Minibinder variants against a TPR repeat-containing protein from Nostocales

Target sequence: MKLWKLAASILVFSTIIISPKANAQNLLKPQQLAPLQNSVSPNSKDVDTYFTQGFKKVELKDFRGAIADFNKILEIDPNNAYAYVGRGFSRFGLASYQGAKKDFDKALEITPDIAYAHFFRGFTLVMLEDKQGAIADLQKASTLFKEEGEDEFAQKADNAVKQIEAS

Starting binder: MMSLFAFMVLAYRLDRRDVPPEEAELYRRTRKAAPGLGRILFDEMTDFALNGRGEFDFDRASARQLAVIESLDDPDLRRRLLAA

All structures and effects on binding described here were computed predictions rather than measurements.

Mutant 1 combined F5D, M8Y and P21Y. In binder helix 1, Phe5 had rested against target Phe55, Val58, Glu59 and Phe89, and Met8 against target Phe55, Tyr116 and Phe120; Pro21, in helix 2, had no lasting contact. The mutant scored far below its parent, the starting binder, and could not be placed reliably on the target. Burying a carboxylate among hydrophobic residues, beside a glutamate, was a likely cause, although the edits were not separated.

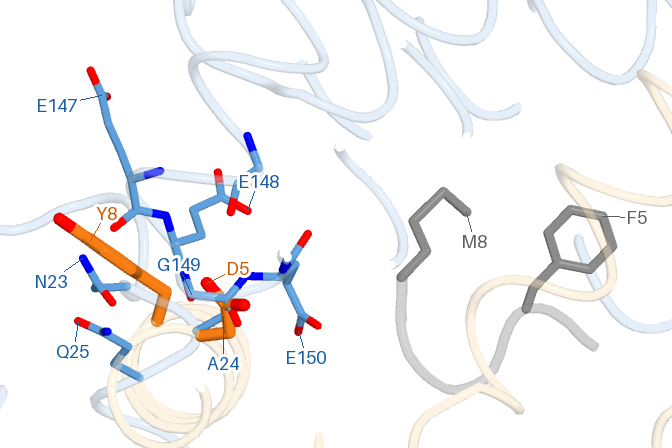
M8Y and F5D laid onto the parent's pose, with old side chains gray, new ones orange and target residues, including Phe145, Glu148 and Glu150, blue. Dashes in these pictures mark polar contacts in a single prediction; the text follows the consensus of the predictions, so the two can differ.

Mutant 2 paired R17W with R31I. The binder's loop residue Arg17 had no steady partner, while Arg31 in helix 2 formed a salt bridge with target Glu150 and a hydrogen bond to the target's Gly149 backbone. The pair was predicted to be severely damaging. No dependable pose emerged, leaving it unclear whether the lost polar contacts or the added hydrophobic groups were responsible.

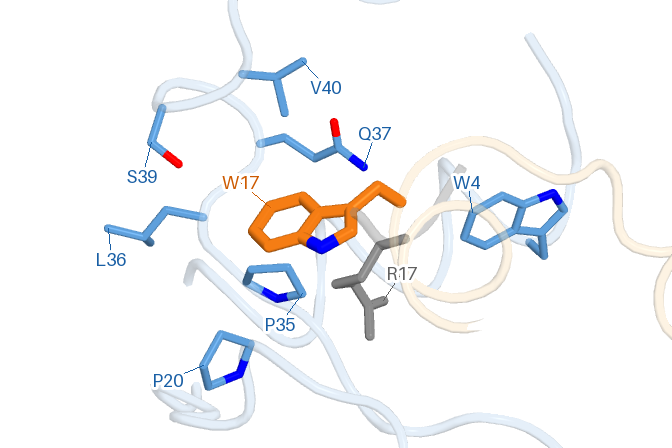
R17W laid onto the parent's pose, with target Trp4, Pro20, Pro35 and Leu36.

Mutant 3 carried R39S alone. Arg39, in the binder loop before helix 3, had lain against target Glu152, Phe153 and Lys156, pairing with the glutamate but bringing its positive charge close to the lysine. This mutant greatly outperformed the parent in silico and replaced it. Ser39 still met target Phe153 and Lys156, in a shifted pose that lost binder Asn51's hydrogen bond to target Gln163. Relief from repulsion or crowding probably outweighed the lost salt bridge.

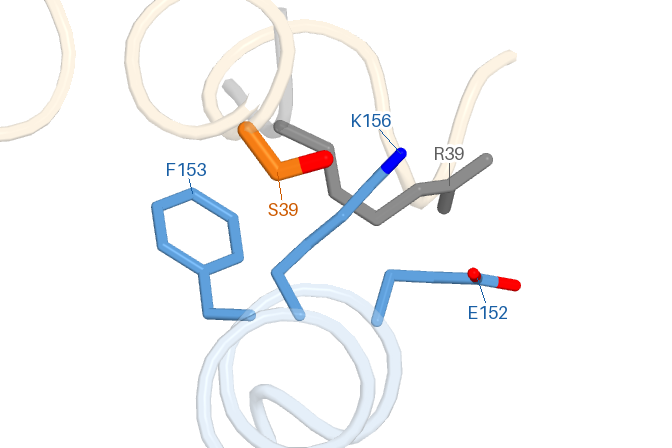
R39S with target Glu152, Phe153 and Lys156.

Mutant 4 introduced L4G and Y12F. Binder Leu4, in the opening loop, had touched target Glu59 and hydrogen-bonded to it through the backbone. Binder Tyr12, in helix 1, had met target Val47, Phe51 and Tyr82 and hydrogen-bonded to Asn80. The mutant ranked lower than the parent. The pose moved, Gly4 made no steady contact, and Phe12 lay against target Tyr82 and Tyr116. A more flexible loop or the missing hydroxyl could have been the cause.

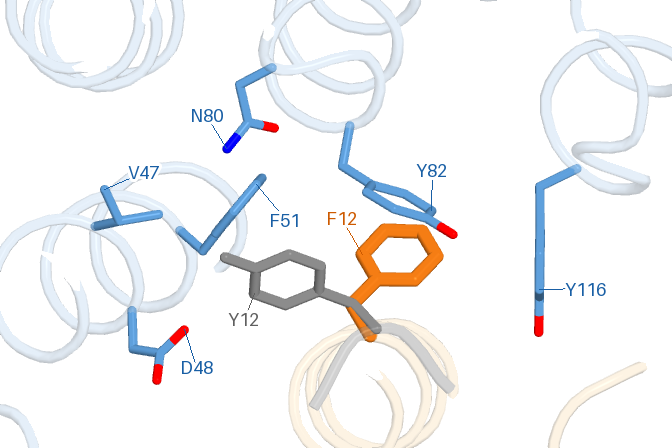
Y12F with target Val47, Phe51, Asn80, Tyr82 and Tyr116.

Mutant 5 made the edits L10Y, in helix 1, and R17G, in the following loop, where neither old residue had consistently touched the target. It scored above the parent, and both edits were kept. Tyr10 had no steady partner either, and Gly17 only grazed target Lys21. The pose shifted, but these contacts did not explain the gain.

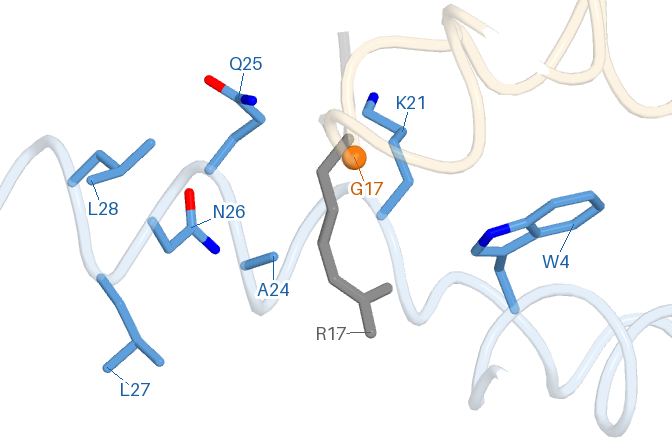
R17G with target Trp4, Lys21, Ala24 and Gln25.

Mutant 6 combined I40S, T46I and D57S. In binder helix 3, Ile40 had no regular contact and Thr46 leaned on target Phe123; the binder's loop residue Asp57 brushed target Lys61. The set was predicted to be tolerated, with no clear gain, and the parent stayed. Ile46 reached target Lys156 and Ala160 as well as Phe123, while neither serine engaged the target. The extra packing may have added little or been offset by the other edits.

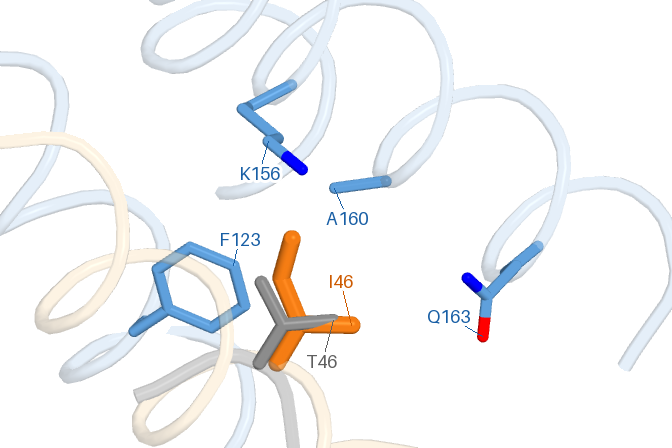
T46I with target Phe123, Lys156, Ala160 and Gln163.

Mutant 7 altered binder loops with G17R, A34N and G38A. Gly17 and Gly38 had lightly touched target Lys21 and Phe153, respectively, and Ala34 had no stable partner. It underperformed the parent in silico. In the shifted pose, Arg17 grazed target Ser14, Asn34 remained unengaged, Ala38 pressed on target Phe153, and binder Asn51 regained its bond to target Gln163. The loops may have needed backbone shapes that glycine adopts most easily.

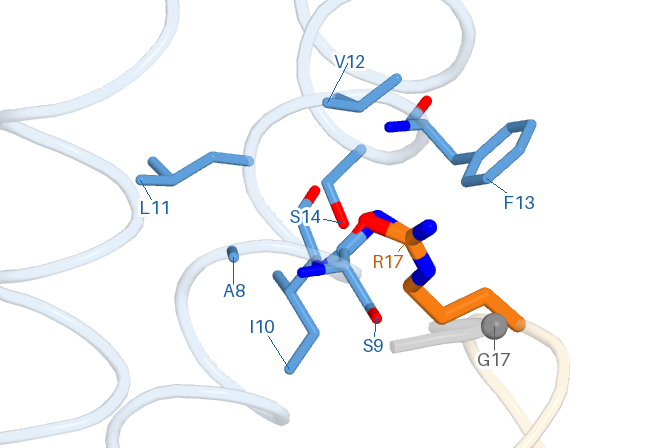
G17R with target residues Ala8 through Ser14.

Mutant 8 carried only P35N, in the loop between binder helices 2 and 3, where the proline had just reached target Glu152. It ranked far lower than the parent. Asn35 hydrogen-bonded to target Glu150 and lay against Phe153, and helix 1 gained contacts as the pose moved. However, binder Phe7 and Ser39 came off target Phe153, and binder Arg31 lost its packing against target Glu150. Proline's rigidity probably held the loop in a shape that suited the surrounding interface.

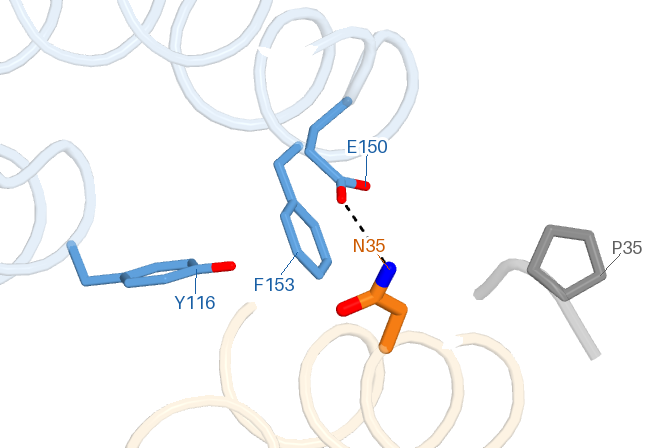
P35N with target Tyr116, Glu150 and Phe153, the parent laid onto the mutant's pose.

Mutant 9 applied S39Y to the binder serine that sat against target Phe153 and Lys156. It scored below the parent. Tyr39 kept both contacts and added target Glu152, but the binder shifted and its Phe56 lost contacts with target Lys61 and Phe89. Since arginine and uncharged tyrosine both trailed serine, small size seemed to matter here.

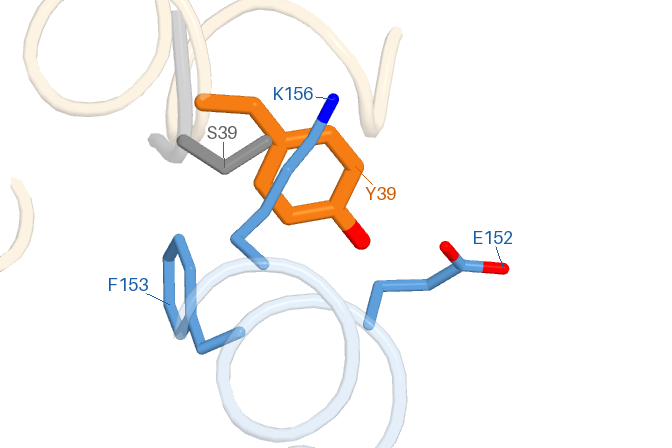
S39Y with target Glu152, Phe153 and Lys156.

Mutant 10 introduced V9S in binder helix 1, where the valine had rested on target Phe51. It ranked level with the parent and was not kept. Ser9 only skimmed target Phe55, and a few distant contacts changed. The valine's packing apparently contributed little.

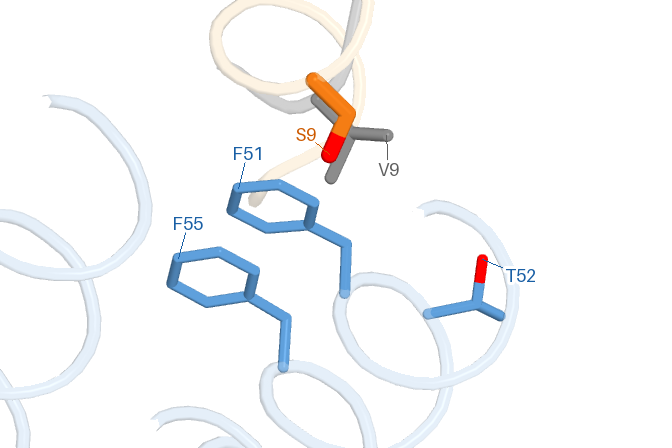
V9S with target Phe51, Thr52 and Phe55.

Mutant 11 combined D15L, R31H and F42E. Binder Asp15, in helix 1, had hydrogen-bonded to target Tyr82, and binder Arg31 had paired with target Glu150. Phe42, in binder helix 3, had nestled among target Tyr116, Phe119, Phe145, Phe153 and Lys156. The combination was predicted to be highly damaging. Leu15 still touched target Tyr82 and His31 bonded to target Glu150, but Glu42 lost target Tyr116 and Phe145 in a shifted pose. Placing a charge in this aromatic pocket was plausibly the main cost, though no mutant isolated it.

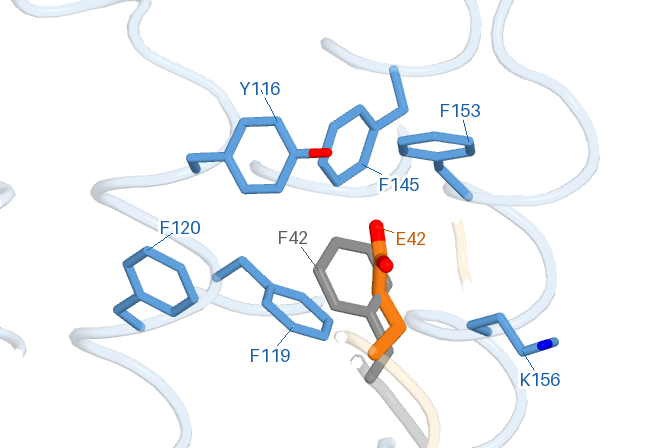
F42E with target Tyr116, Phe119, Phe145, Phe153 and Lys156.

Mutant 12 paired Y12V with D43W. Binder Tyr12 had lain against target Phe51 and Tyr82, and Asp43, in binder helix 3, had formed a salt bridge with target Lys156. It underperformed the parent in silico by a wide margin. The pose shifted, Val12 retained only target Tyr82, and Trp43 touched the lysine without complementing its charge. Reduced aromatic packing and the missing salt bridge may both have contributed.

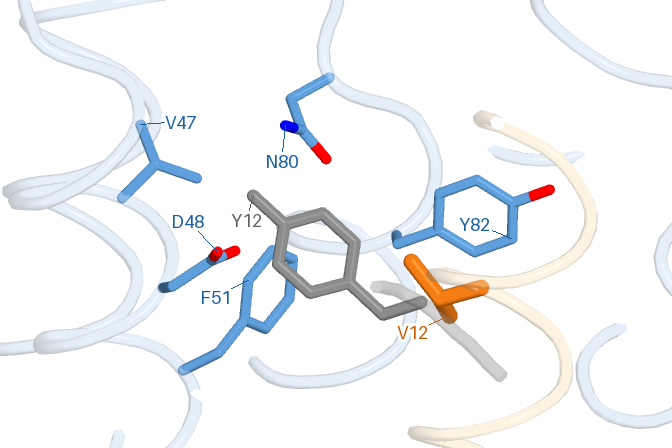
Y12V with target Phe51, Asn80 and Tyr82.

Mutant 13 brought together L14R, R31L and F58L. In the binder, Leu14 of helix 1 had no steady partner, Arg31 paired with target Glu150, and Phe58 of helix 4 met target Val58, Glu59, Phe63 and Phe89. The set was predicted to be advantageous, and this mutant became the parent. Arg14 formed a salt bridge with target Glu148, Leu31 merely brushed target Glu150, and Leu58 kept target Val58 and Phe63. The pose also shifted, bringing binder Met2 and Ser3 onto target Val12 and Ser9, respectively. These gains may have outweighed the lost contacts, but no single edit could be credited.

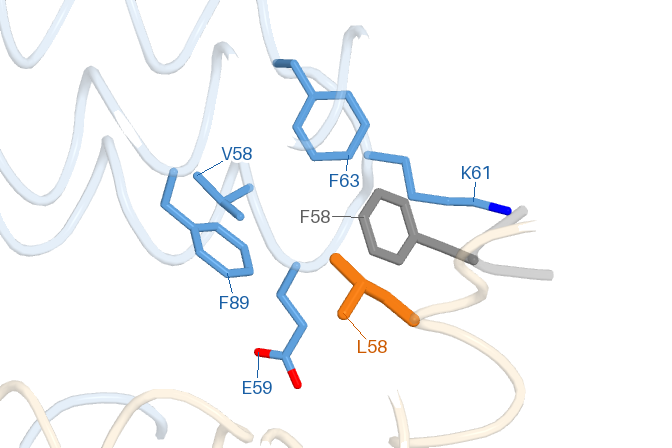
F58L with target Val58, Glu59, Phe63 and Phe89.

Mutant 14 contained M2L, L4A and V9Y. Binder Met2 had touched target Val12, binder Leu4 had bonded through its backbone to target Glu59, and binder Val9 had met target Ile10 and Phe51. It scored far below the parent. Tyr9 hydrogen-bonded to target Asp48 and lay against Phe51 and Phe55, but the binder's opening loop lost contacts with target Ser9, Ile10, Val12 and Glu59. Either the bulky tyrosine or the loop edits could have displaced it.

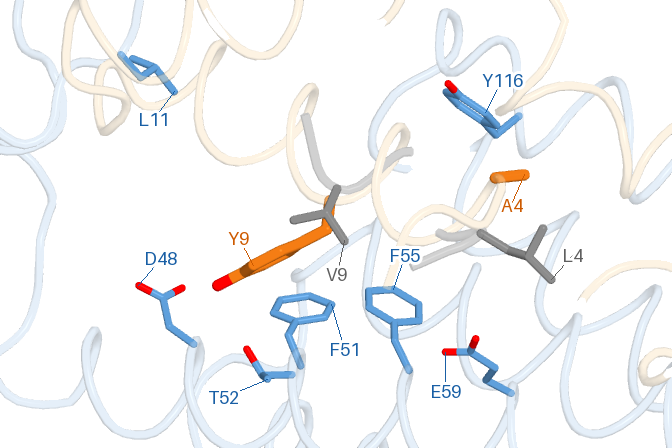
V9Y and L4A with target Asp48, Phe51, Phe55, Glu59 and Tyr116.

Mutant 15 made the single edit L31V in binder helix 2, where leucine had only grazed target Glu150. It scored about the same as the parent and was not carried forward. Val31 had no steady contact, and a few contacts elsewhere came and went, suggesting that this position contributed little in this parent.

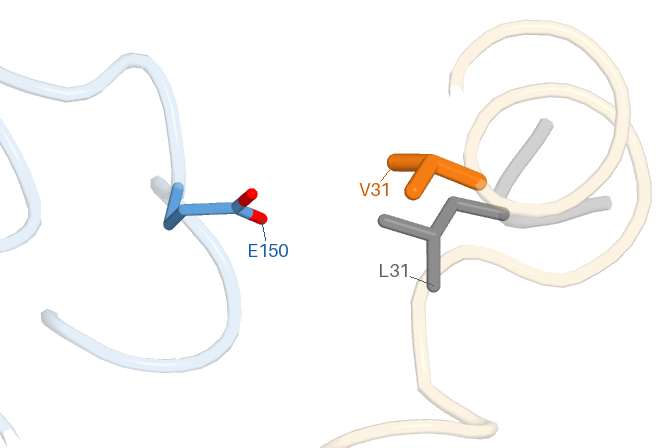
L31V with target Glu150.

The best design overall was mutant 13, which ranked far higher than the starting binder and carried L10Y, L14R, R17G, R31L, R39S and F58L.

Final binder: MMSLFAFMVYAYRRDRGDVPPEEAELYRRTLKAAPGLGSILFDEMTDFALNGRGEFDLDRASARQLAVIESLDDPDLRRRLLAA

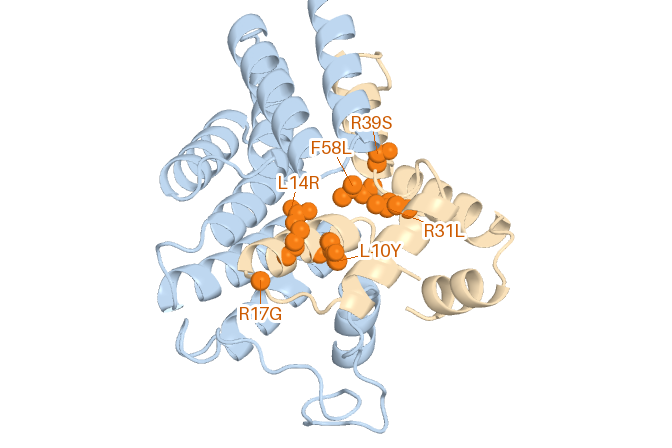
The final complex, with the target pale blue, the binder pale orange and side chains that differ from the start as orange spheres.

The predictions favored a binder that covered the target's aromatic surface with hydrophobic side chains. Binder Phe5 and Met8 lay around target Phe55, binder Tyr12 against target Phe51 and Tyr82, and binder Phe42 in the pocket lined by target Tyr116, Phe119, Phe145 and Phe153. Every mutant that changed one of these ranked lower, though always alongside other edits. Binder Met45, Phe48 and Leu50 extended the modelled interface across target Phe92 and Phe123 but were never varied.

Around that core, the clearest preferences in the binder were a small residue, serine, at position 39 and proline at 35. Combined edits gave weaker support for glycines at 17 and 38, Leu4 beside target Glu59, Asp43 opposite target Lys156, and Arg14 opposite target Glu148. The predictions argued against bulk at position 39 and, less directly, against acidic replacements for the binder's core phenylalanines or edits that gained a local contact while dislodging neighboring ones.